Our target was an Immunity protein 40 domain-containing protein from Gammaproteobacteria, possibly just one domain of it. The site was a loop rich in acidic residues, together with nearby strands, an aromatic stretch of helix and the chain's tail.

Here is the target: MTEADLISLFNDKGVFCGSEFIVNRAYCGDFLQASKSAGFAVIGIEGFYLLKDGSLKPNLDEIADFSDIEDVNNFGEYIEACFKAANRFVVNMNSNGESDGYCFTLTDLES

And here is the starting binder, a nanobody, numbered sequentially rather than by an antibody scheme: QVQLVESGGGLVQAGGSLRLSCGASGTIFRYLPMGWYRQASGKQRELVASITLLGRTKYADSVKGRFTISRDNAKNTVYLQMNSLKPEDTAVYYCKAFLITRSDATNYWGQGTQVTVSS

Predicted complex (target, then binder):
């Protein structure tokens, strides 16, 4: 499954702005689970306001970078470690965040 | 096996600049935290700067404002721009990279490049 294939499962649960796909805040937990199941590590999350003219405005208070995790033995464990950190972030943002949606940065071993 | 190869070290006058490079041989992995460490004679190795794949940086207090770490993910290369060099920056500079594969995760170190800052 490619990243594009994964995003296509969420077509009606987010919006494109240029090349970036912004997942609606209500579906970010589902997106994380799907990303992990598809074999991706979630290494970054960025919050956005969706403005009325269709443009995106970054929310600089809601940005996370998980790509410095090193206490793992292989890529499978890296996926899981990234997922746990990302899930904690999303759960917190569901209660305390102000962004309309989130952009997820994914990685795998195919590059 | 992955090997890290440093270059760009040498002798420079105080106040001068050097640019260190570190390239990974035999791999195209780009999902690595990378960094520079240094070891002065008779001292412990210390972190100088690190950078994540997403570009988040950390610096030792002693080099903030003078050194800049950057990476070129397409070339699997990390750089250290060292400006306003001081004699206390004299050390062997080592590149470090954290490499993850399907079955393994390991830190790799380069052989080091000497930087000598004369007064």
């Amino acid at each position: 499954m490619t990243e594009a294939d994964l995003i296509s499962l969420f077509n009606d649960k987010g919006v494109f702005c240029g090349s970036e796909f912004i997942v609606n805040r209500a579906y970010c937990g589902d997106f994380l689970q799907a990303s992990k199941s598809a074999g991706f590590a979630v290494i970054g999350i960025e919050g956005f306001y969706l403005l009325k003219d269709g443009s995106l405005k970054p929310n600089l208070d809601e940005i996370a970078d998980f790509s410095d995790i090193e206490d793992v033995n292989n890529f499978g464990e890296y996926i899981e470690a990234c997922f746990k950190a990302a899930n904690r972030f999303v759960v917190n943002m569901n209660s305390n965040g102000e962004s309309d949606g989130y952009c997820f940065t994914l990685t795998d071993l195919e590059s | 096996q992955v090997q890290l190869v440093e270059s760009g070290g040498g002798l420079v006058q105080a106040g001068g600049s050097l640019r260190l490079s570190c390239g990974a041989s035999g791999t195209i992995f780009r999902y690595l935290p990378m960094g520079w460490y240094r070891q002065a004679s008779g001292k412990q190795r210390e972190l100088v700067a690190s950078i994540t794949l997403l570009g988040r940086t950390k610096y030792a207090d002693s080099v903030k404002g003078r050194f800049t770490i950057s990476r070129d993910n397409a070339k699997n290369t990390v750089y250290l721009q060292m400006n306003s060099l001081k004699p206390e920056d004299t050390a062997v500079y080592y590149c470090k990279a954290f490499l993850i594969t399907r079955s393994d995760a390991t830190n790799y170190w380069g052989q080091g490049t000497q930087v000598t800052v004369s007064s």

Every structure and outcome that follows was computed, and none was measured in an experiment.

At the outset, the nanobody's CDR1 loop touched target Asp68 and Leu109, CDR2 lay around target Ile43 and Asp65, and CDR3 reached from target Glu70 to Tyr78. Each mutant was made from, and compared with, the best design so far, which I'll call the template.

We began with Thr101Asn in CDR3, where the threonine made a backbone-to-backbone hydrogen bond with target Phe75. The mutant underperformed badly in silico and could not be placed reliably on the target. A backbone bond alone doesn't explain that, but perhaps the branched threonine held the loop in shape.

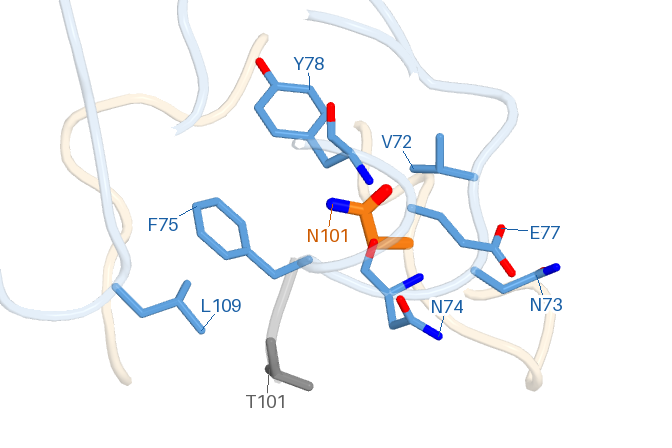
Thr101Asn is overlaid on the template's pose near target Phe75 and Tyr78, with the old side chain gray, the new one orange and the target blue. Throughout, dashed lines are the polar contacts of just the one model drawn; a bond that most other predictions lack is treated as absent in the text.

Next came Thr52Ser/Arg56Ser/Ser103Glu. Thr52 hydrogen-bonded to target Asp65 and touched Asp68, Arg56 leaned on that same Asp65, and Ser103 grazed target Asn73 and Asn74. The modelled interface improved, and this became the template. Both new serines hydrogen-bonded to target Asp65, while target Ser67 gained bonds to Ser52 and the backbone of binder Leu54. Glu103 stayed peripheral. Smaller side chains may have let CDR2 settle closer, though no edit was isolated.

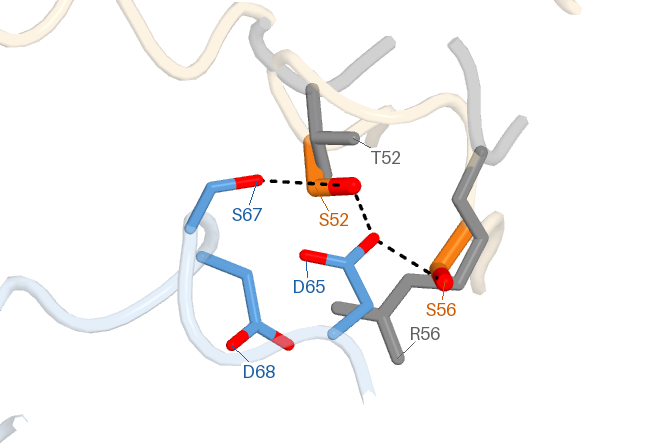
Thr52Ser and Arg56Ser appear beside target Asp65, Ser67 and Asp68.

Lys96Asn changed a CDR3 lysine that formed a salt bridge with target Glu70. It was predicted to diminish binding sharply, leaving no trustworthy pose. A short, neutral amide presumably could not replace a long side chain carrying positive charge to that carboxylate.

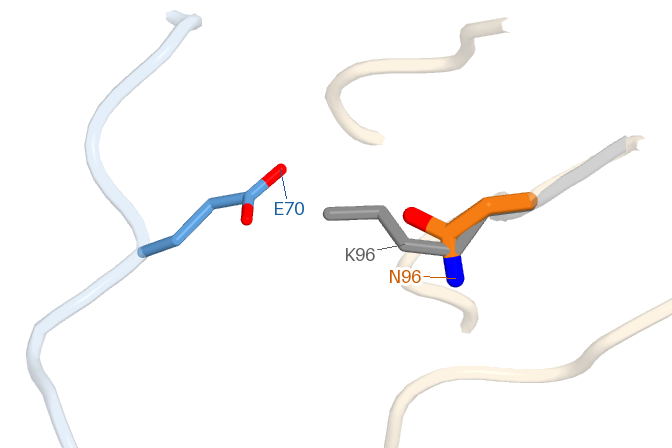
Lys96Asn is overlaid on the template's pose beside target Glu70.

In Ser56Arg/Phe98Pro/Glu103Ser, the serine had bonded to target Asp65, the phenylalanine had rested on target Glu70 and Val72, and the glutamate had brushed target Asn73 and Asn74. The modelled interface deteriorated severely, and its geometry became uncertain. Two edits were reversions, which makes a proline-distorted CDR3 plausible but unproven.

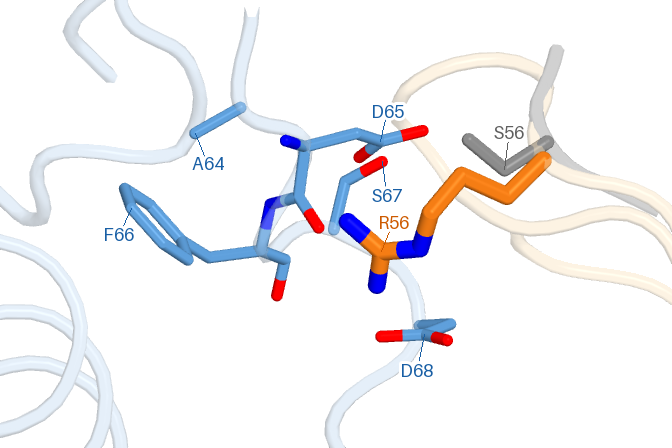
Ser56Arg is overlaid on the template's pose near target Asp65 and Asp68.

Over in CDR1, Pro33Val replaced a proline that only skimmed target Ser67 and Glu70. It outperformed the template in silico and was carried forward. Val33 packed against target Asp68 and Glu70, and binder Leu32 now reached target Tyr78, although Phe98 lost target Val72. Removing the proline ring probably let the loop fit more snugly.

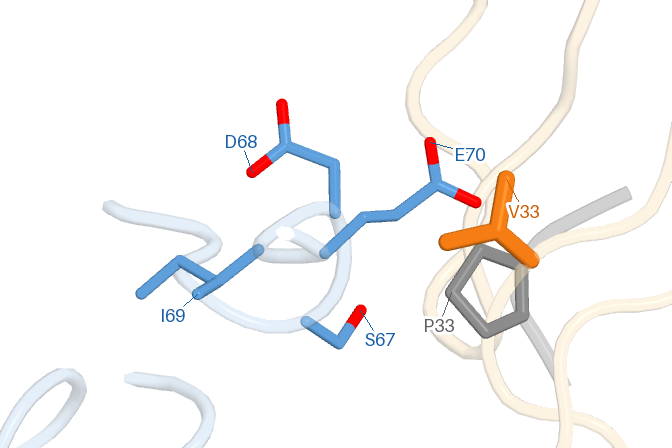
Pro33Val is shown with target Ser67 through Glu70.

Ser52His/Thr101Ser/Arg102His involved Ser52's hydrogen bonds to target Asp65 and Ser67, Thr101's backbone bond to target Phe75, and Arg102's salt bridge with target Glu110. Predicted binding fell steeply, with no dependable arrangement of the pair. Crowding by histidine, a looser CDR3 or the lost charge could each have contributed.

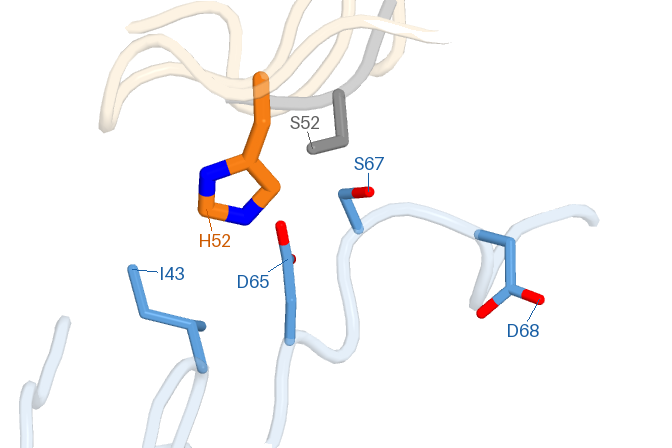
Ser52His is shown with target Ile43, Asp65, Ser67 and Asp68.

Then came Val33Tyr/Ile100Val/Glu103Asp. Val33 touched target Asp68 and Glu70, Ile100 nestled among target Val72, Asn74, Phe75 and Tyr78, and Glu103 sat at the rim. This mutant underperformed by a wide margin in silico. Tyr33 kept the same partners, but Val100 lost target Val72 and Tyr78, and CDR2 lost contacts with target Ser67 and Asp68. Valine may have underfilled the hydrophobic patch while tyrosine nudged the neighbouring loop.

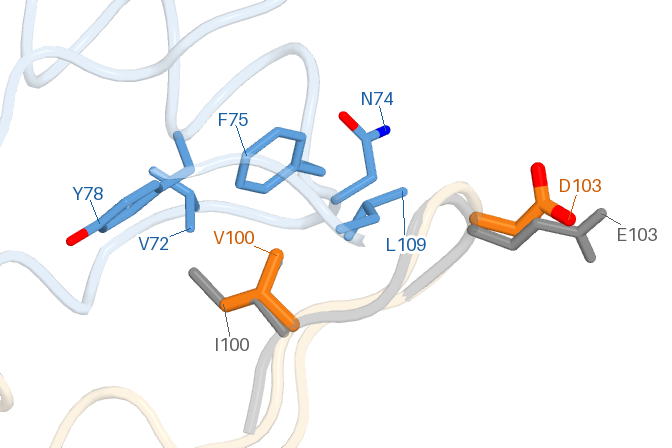
Ile100Val and Glu103Asp appear with target Val72, Asn74, Phe75 and Tyr78.

What about Ser52Met alone, at the serine bonded to target Asp65 and Ser67? The modelled interface deteriorated drastically, and no convincing pose emerged. Methionine has no hydroxyl and needs more room, likely a poor match for this polar spot.

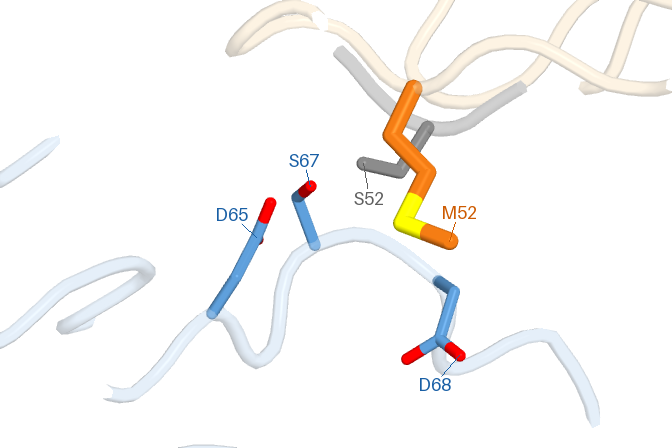
Ser52Met is shown beside target Asp65, Ser67 and Asp68.

Ile100Leu/Glu103Val/Asn107Asp altered the isoleucine against target Phe75 and Tyr78, plus two residues that lightly touched the target's loop, Glu103 at Asn73 and Asn74 and Asn107 at Glu70. It was predicted to diminish binding greatly, and the binder's position was unresolved. Leucine's different branching may have fitted poorly, or the new aspartate may have repelled target Glu70.

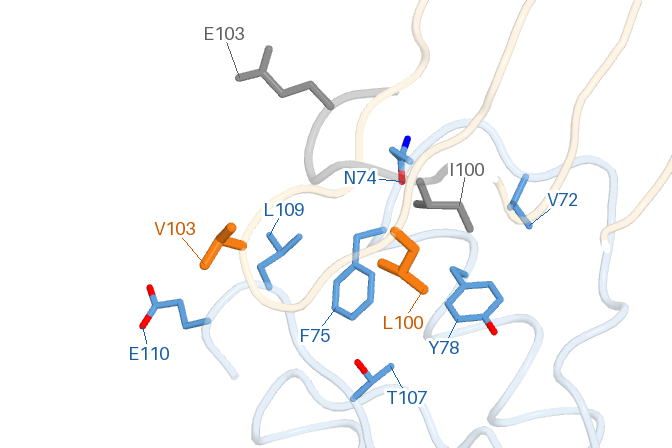
Ile100Leu and Glu103Val appear with target Asn74, Phe75 and Tyr78.

Leu54Ala edited a leucine that lay against target Ile43 and Asp65, its backbone bonded to target Ser67. In silico, it underperformed heavily. Yet alanine kept those contacts, and binder Leu53 also reached target Ile43. The partners alone don't explain the loss; alanine probably buried less hydrophobic surface.

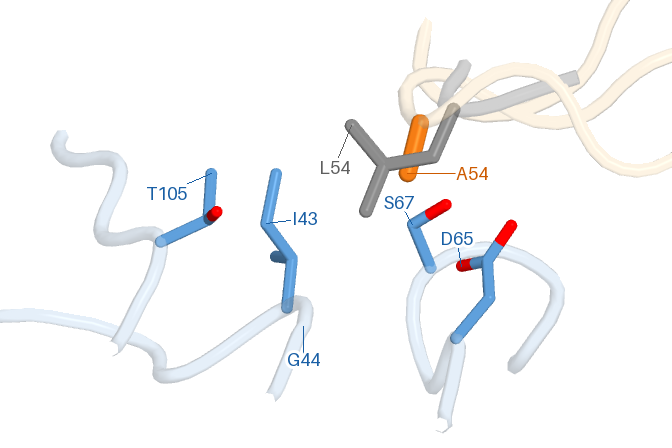
Leu54Ala is shown with target Ile43, Asp65 and Ser67.

With Gly55Leu/Lys58Tyr/Ile100Pro, the glycine had grazed target Asp65, the lysine had paired with target Asp68, and the isoleucine had sat against target Phe75 and Tyr78. The modelled interface deteriorated sharply, with no settled placement. Losing a salt bridge, restricting CDR3's backbone and replacing a flexible glycine were all possible causes.

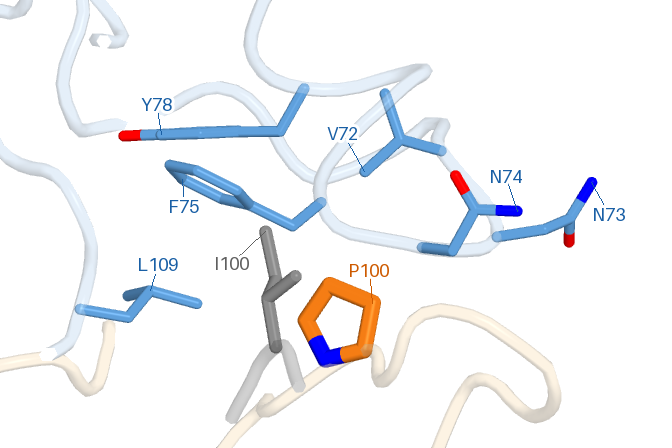
Ile100Pro is overlaid on the template's pose near target Phe75 and Tyr78.

Phe29Tyr/Val33Tyr/Arg102Asp followed. Phe29 had no consistent partner, Val33 met target Asp68 and Glu70, and Arg102 paired with target Glu110. Predicted binding was greatly diminished, and the complex was poorly defined. Putting an acid opposite Glu110 was a likely liability, and bulk at binder position 33 may have added to it.

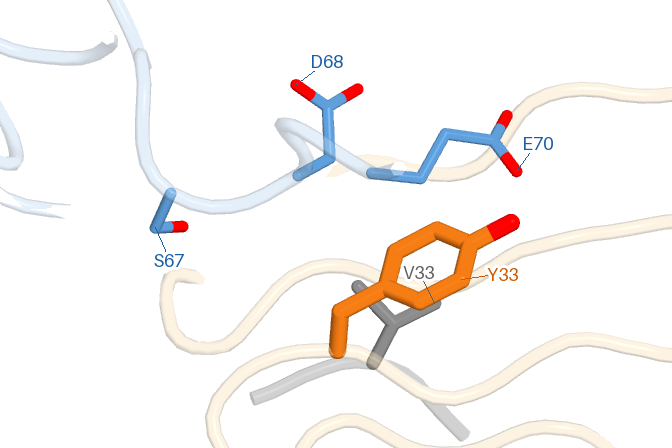
Val33Tyr is shown with target Ser67, Asp68 and Glu70.

Leu54Tyr returned to the leucine on target Ile43 and Asp65. The mutant underperformed markedly in silico. Tyrosine touched target Ile43 and Ser67 and hydrogen-bonded to target Thr107, but binder Ser52 lost its bond to target Asp65, and Leu53 its backbone bond to target Ser67. The larger ring seemed to gain its bond at its neighbours' expense.

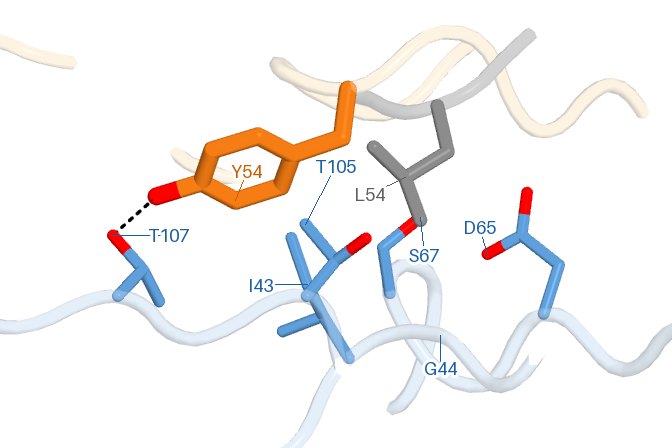
Leu54Tyr is shown with target Ile43, Asp65, Ser67 and Thr107.

Val33Asn/Leu54Glu/Phe98Tyr spanned all three loops, where Val33 touched target Asp68 and Glu70, Leu54 covered target Ile43 and Asp65, and Phe98 rested on target Glu70. The modelled interface deteriorated greatly, yielding no credible pose. All three edits added polarity at packing positions, and a glutamate beside target Asp65 may have been repelled.

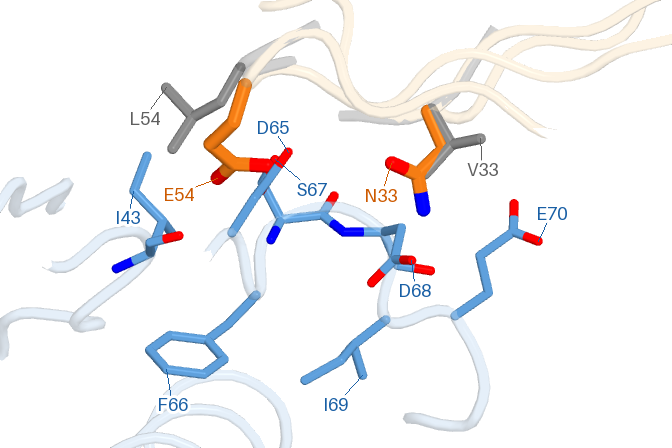
Leu54Glu and Val33Asn are overlaid on the template's pose near target Ile43, Asp65, Asp68 and Glu70.

In Arg30Ser/Leu32Thr/Lys96Arg, the arginine had bonded to the backbone of target Ser111, the leucine had touched target Tyr78, and the lysine had paired with target Glu70. The combination was predicted to boost binding and became the template. Ser30 only brushed target Leu109, Thr32 still met Tyr78, and Arg96 kept the salt bridge. No added contact explained the gain, although arginine's broad charged group may have suited the carboxylate better.

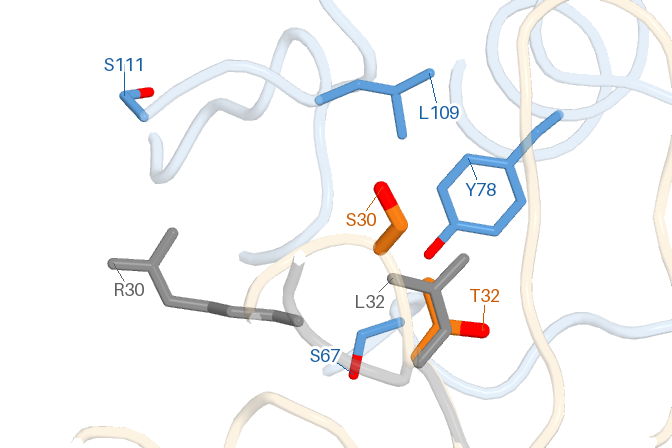
Leu32Thr and Arg30Ser appear with target Tyr78, Leu109 and Ser111.

Leu54Ser/Ser56Glu/Ala105Asn changed the leucine on target Ile43, the serine bonded to target Asp65, and an alanine lying against target Val72 and backbone-bonded to Asn73. Computed binding dropped steeply, and no reliable pose remained. Lost hydrophobic packing, repulsion from Asp65 and crowding where alanine had fitted were all plausible.

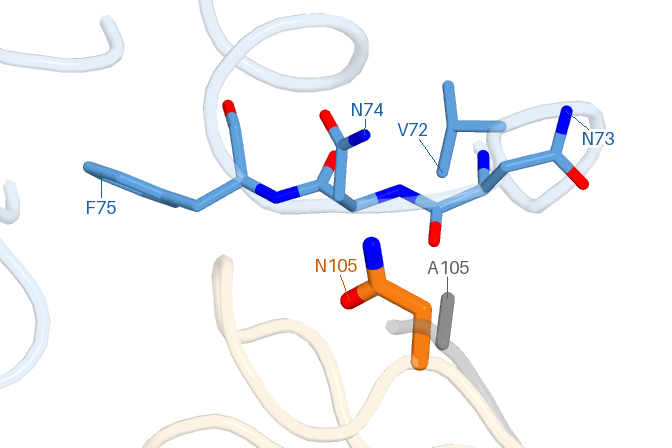
Ala105Asn is overlaid on the template's pose beside target Val72 through Phe75.

For Phe29Ser/Ser30Lys/Leu54Ile, Phe29 by now touched target Ser111, Ser30 skimmed target Leu109, and Leu54 held target Ile43, Asp65 and Ser67. This mutant underperformed in silico, though less drastically. Ser29 had no stable partner, Lys30 bonded to the backbone of target Ser111, and Ile54 kept the packing but lost the backbone bond to target Ser67. Isoleucine may have been a partial substitute for leucine, but the CDR1 edits clouded that reading.

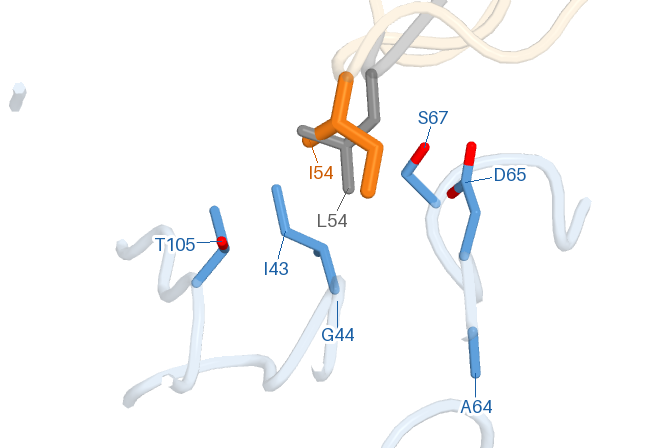
Leu54Ile is shown with target Ile43, Asp65 and Ser67.

Ser30Arg/Thr32Leu/Ser52Thr restored starting residues where Ser30 grazed target Leu109, Thr32 touched target Tyr78, and Ser52 bonded to target Asp65 and Ser67. The modelled interface deteriorated severely. Arg30 gained contacts with the target's tail and the other two kept their partners, but binder Leu54 lost its backbone bond to target Ser67. That bond had also been absent with the original Thr52, suggesting, without proving, that the extra methyl hindered CDR2.

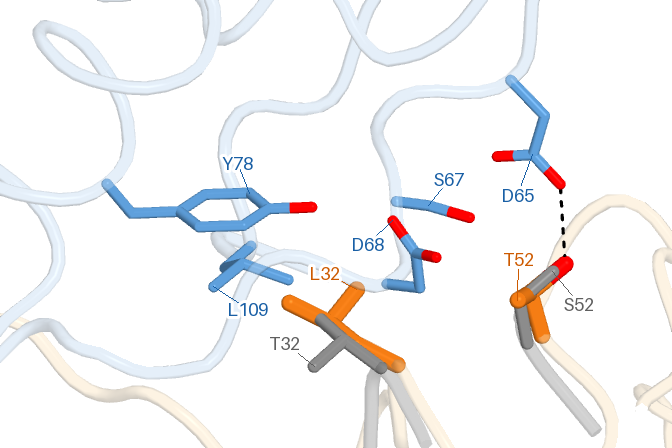
Ser52Thr and Thr32Leu appear with target Asp65, Ser67, Asp68 and Tyr78.

So the best design carried Arg30Ser/Leu32Thr/Pro33Val/Thr52Ser/Arg56Ser/Lys96Arg/Ser103Glu. It far outperformed the starting nanobody in silico, with a confidently predicted interface.

Here is its sequence: QVQLVESGGGLVQAGGSLRLSCGASGTIFSYTVMGWYRQASGKQRELVASISLLGSTKYADSVKGRFTISRDNAKNTVYLQMNSLKPEDTAVYYCRAFLITREDATNYWGQGTQVTVSS

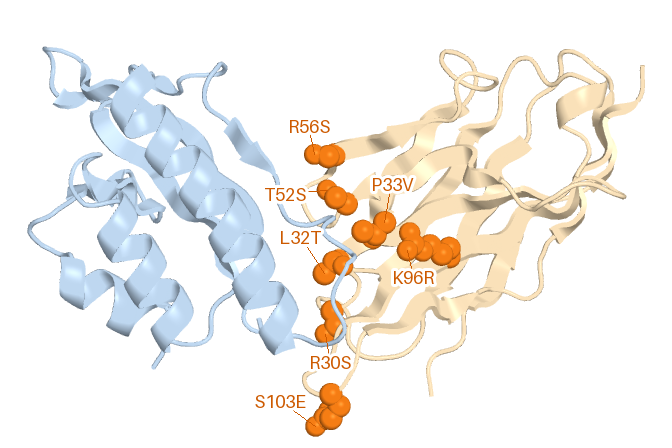
The whole final complex is shown with the target pale blue, the binder pale orange and the side chains that differ from the start as orange spheres.

What, then, did this target want? The predictions favored positive charges opposite its acids, with binder Arg96 on target Glu70, Lys58 on Asp68 and Arg102 on Glu110, though only position 96 was tested alone. In CDR2 they favored small serines at 52 and 56 for hydrogen bonding around target Asp65, and leucine at 54 against target Ile43, where both alanine and tyrosine fared much worse. In CDR1, valine at 33 was preferred to proline. In CDR3 they favored keeping Phe98 on target Glu70, Ile100 against target Phe75 and Tyr78, and Thr101 and Ala105 pairing with the target's backbone.

They disfavored bulk at binder position 52 and asparagine at 96 or 101. Less certainly, because those edits came in groups, they also disfavored tyrosine at 33, prolines in CDR3, and new acids facing the target's own.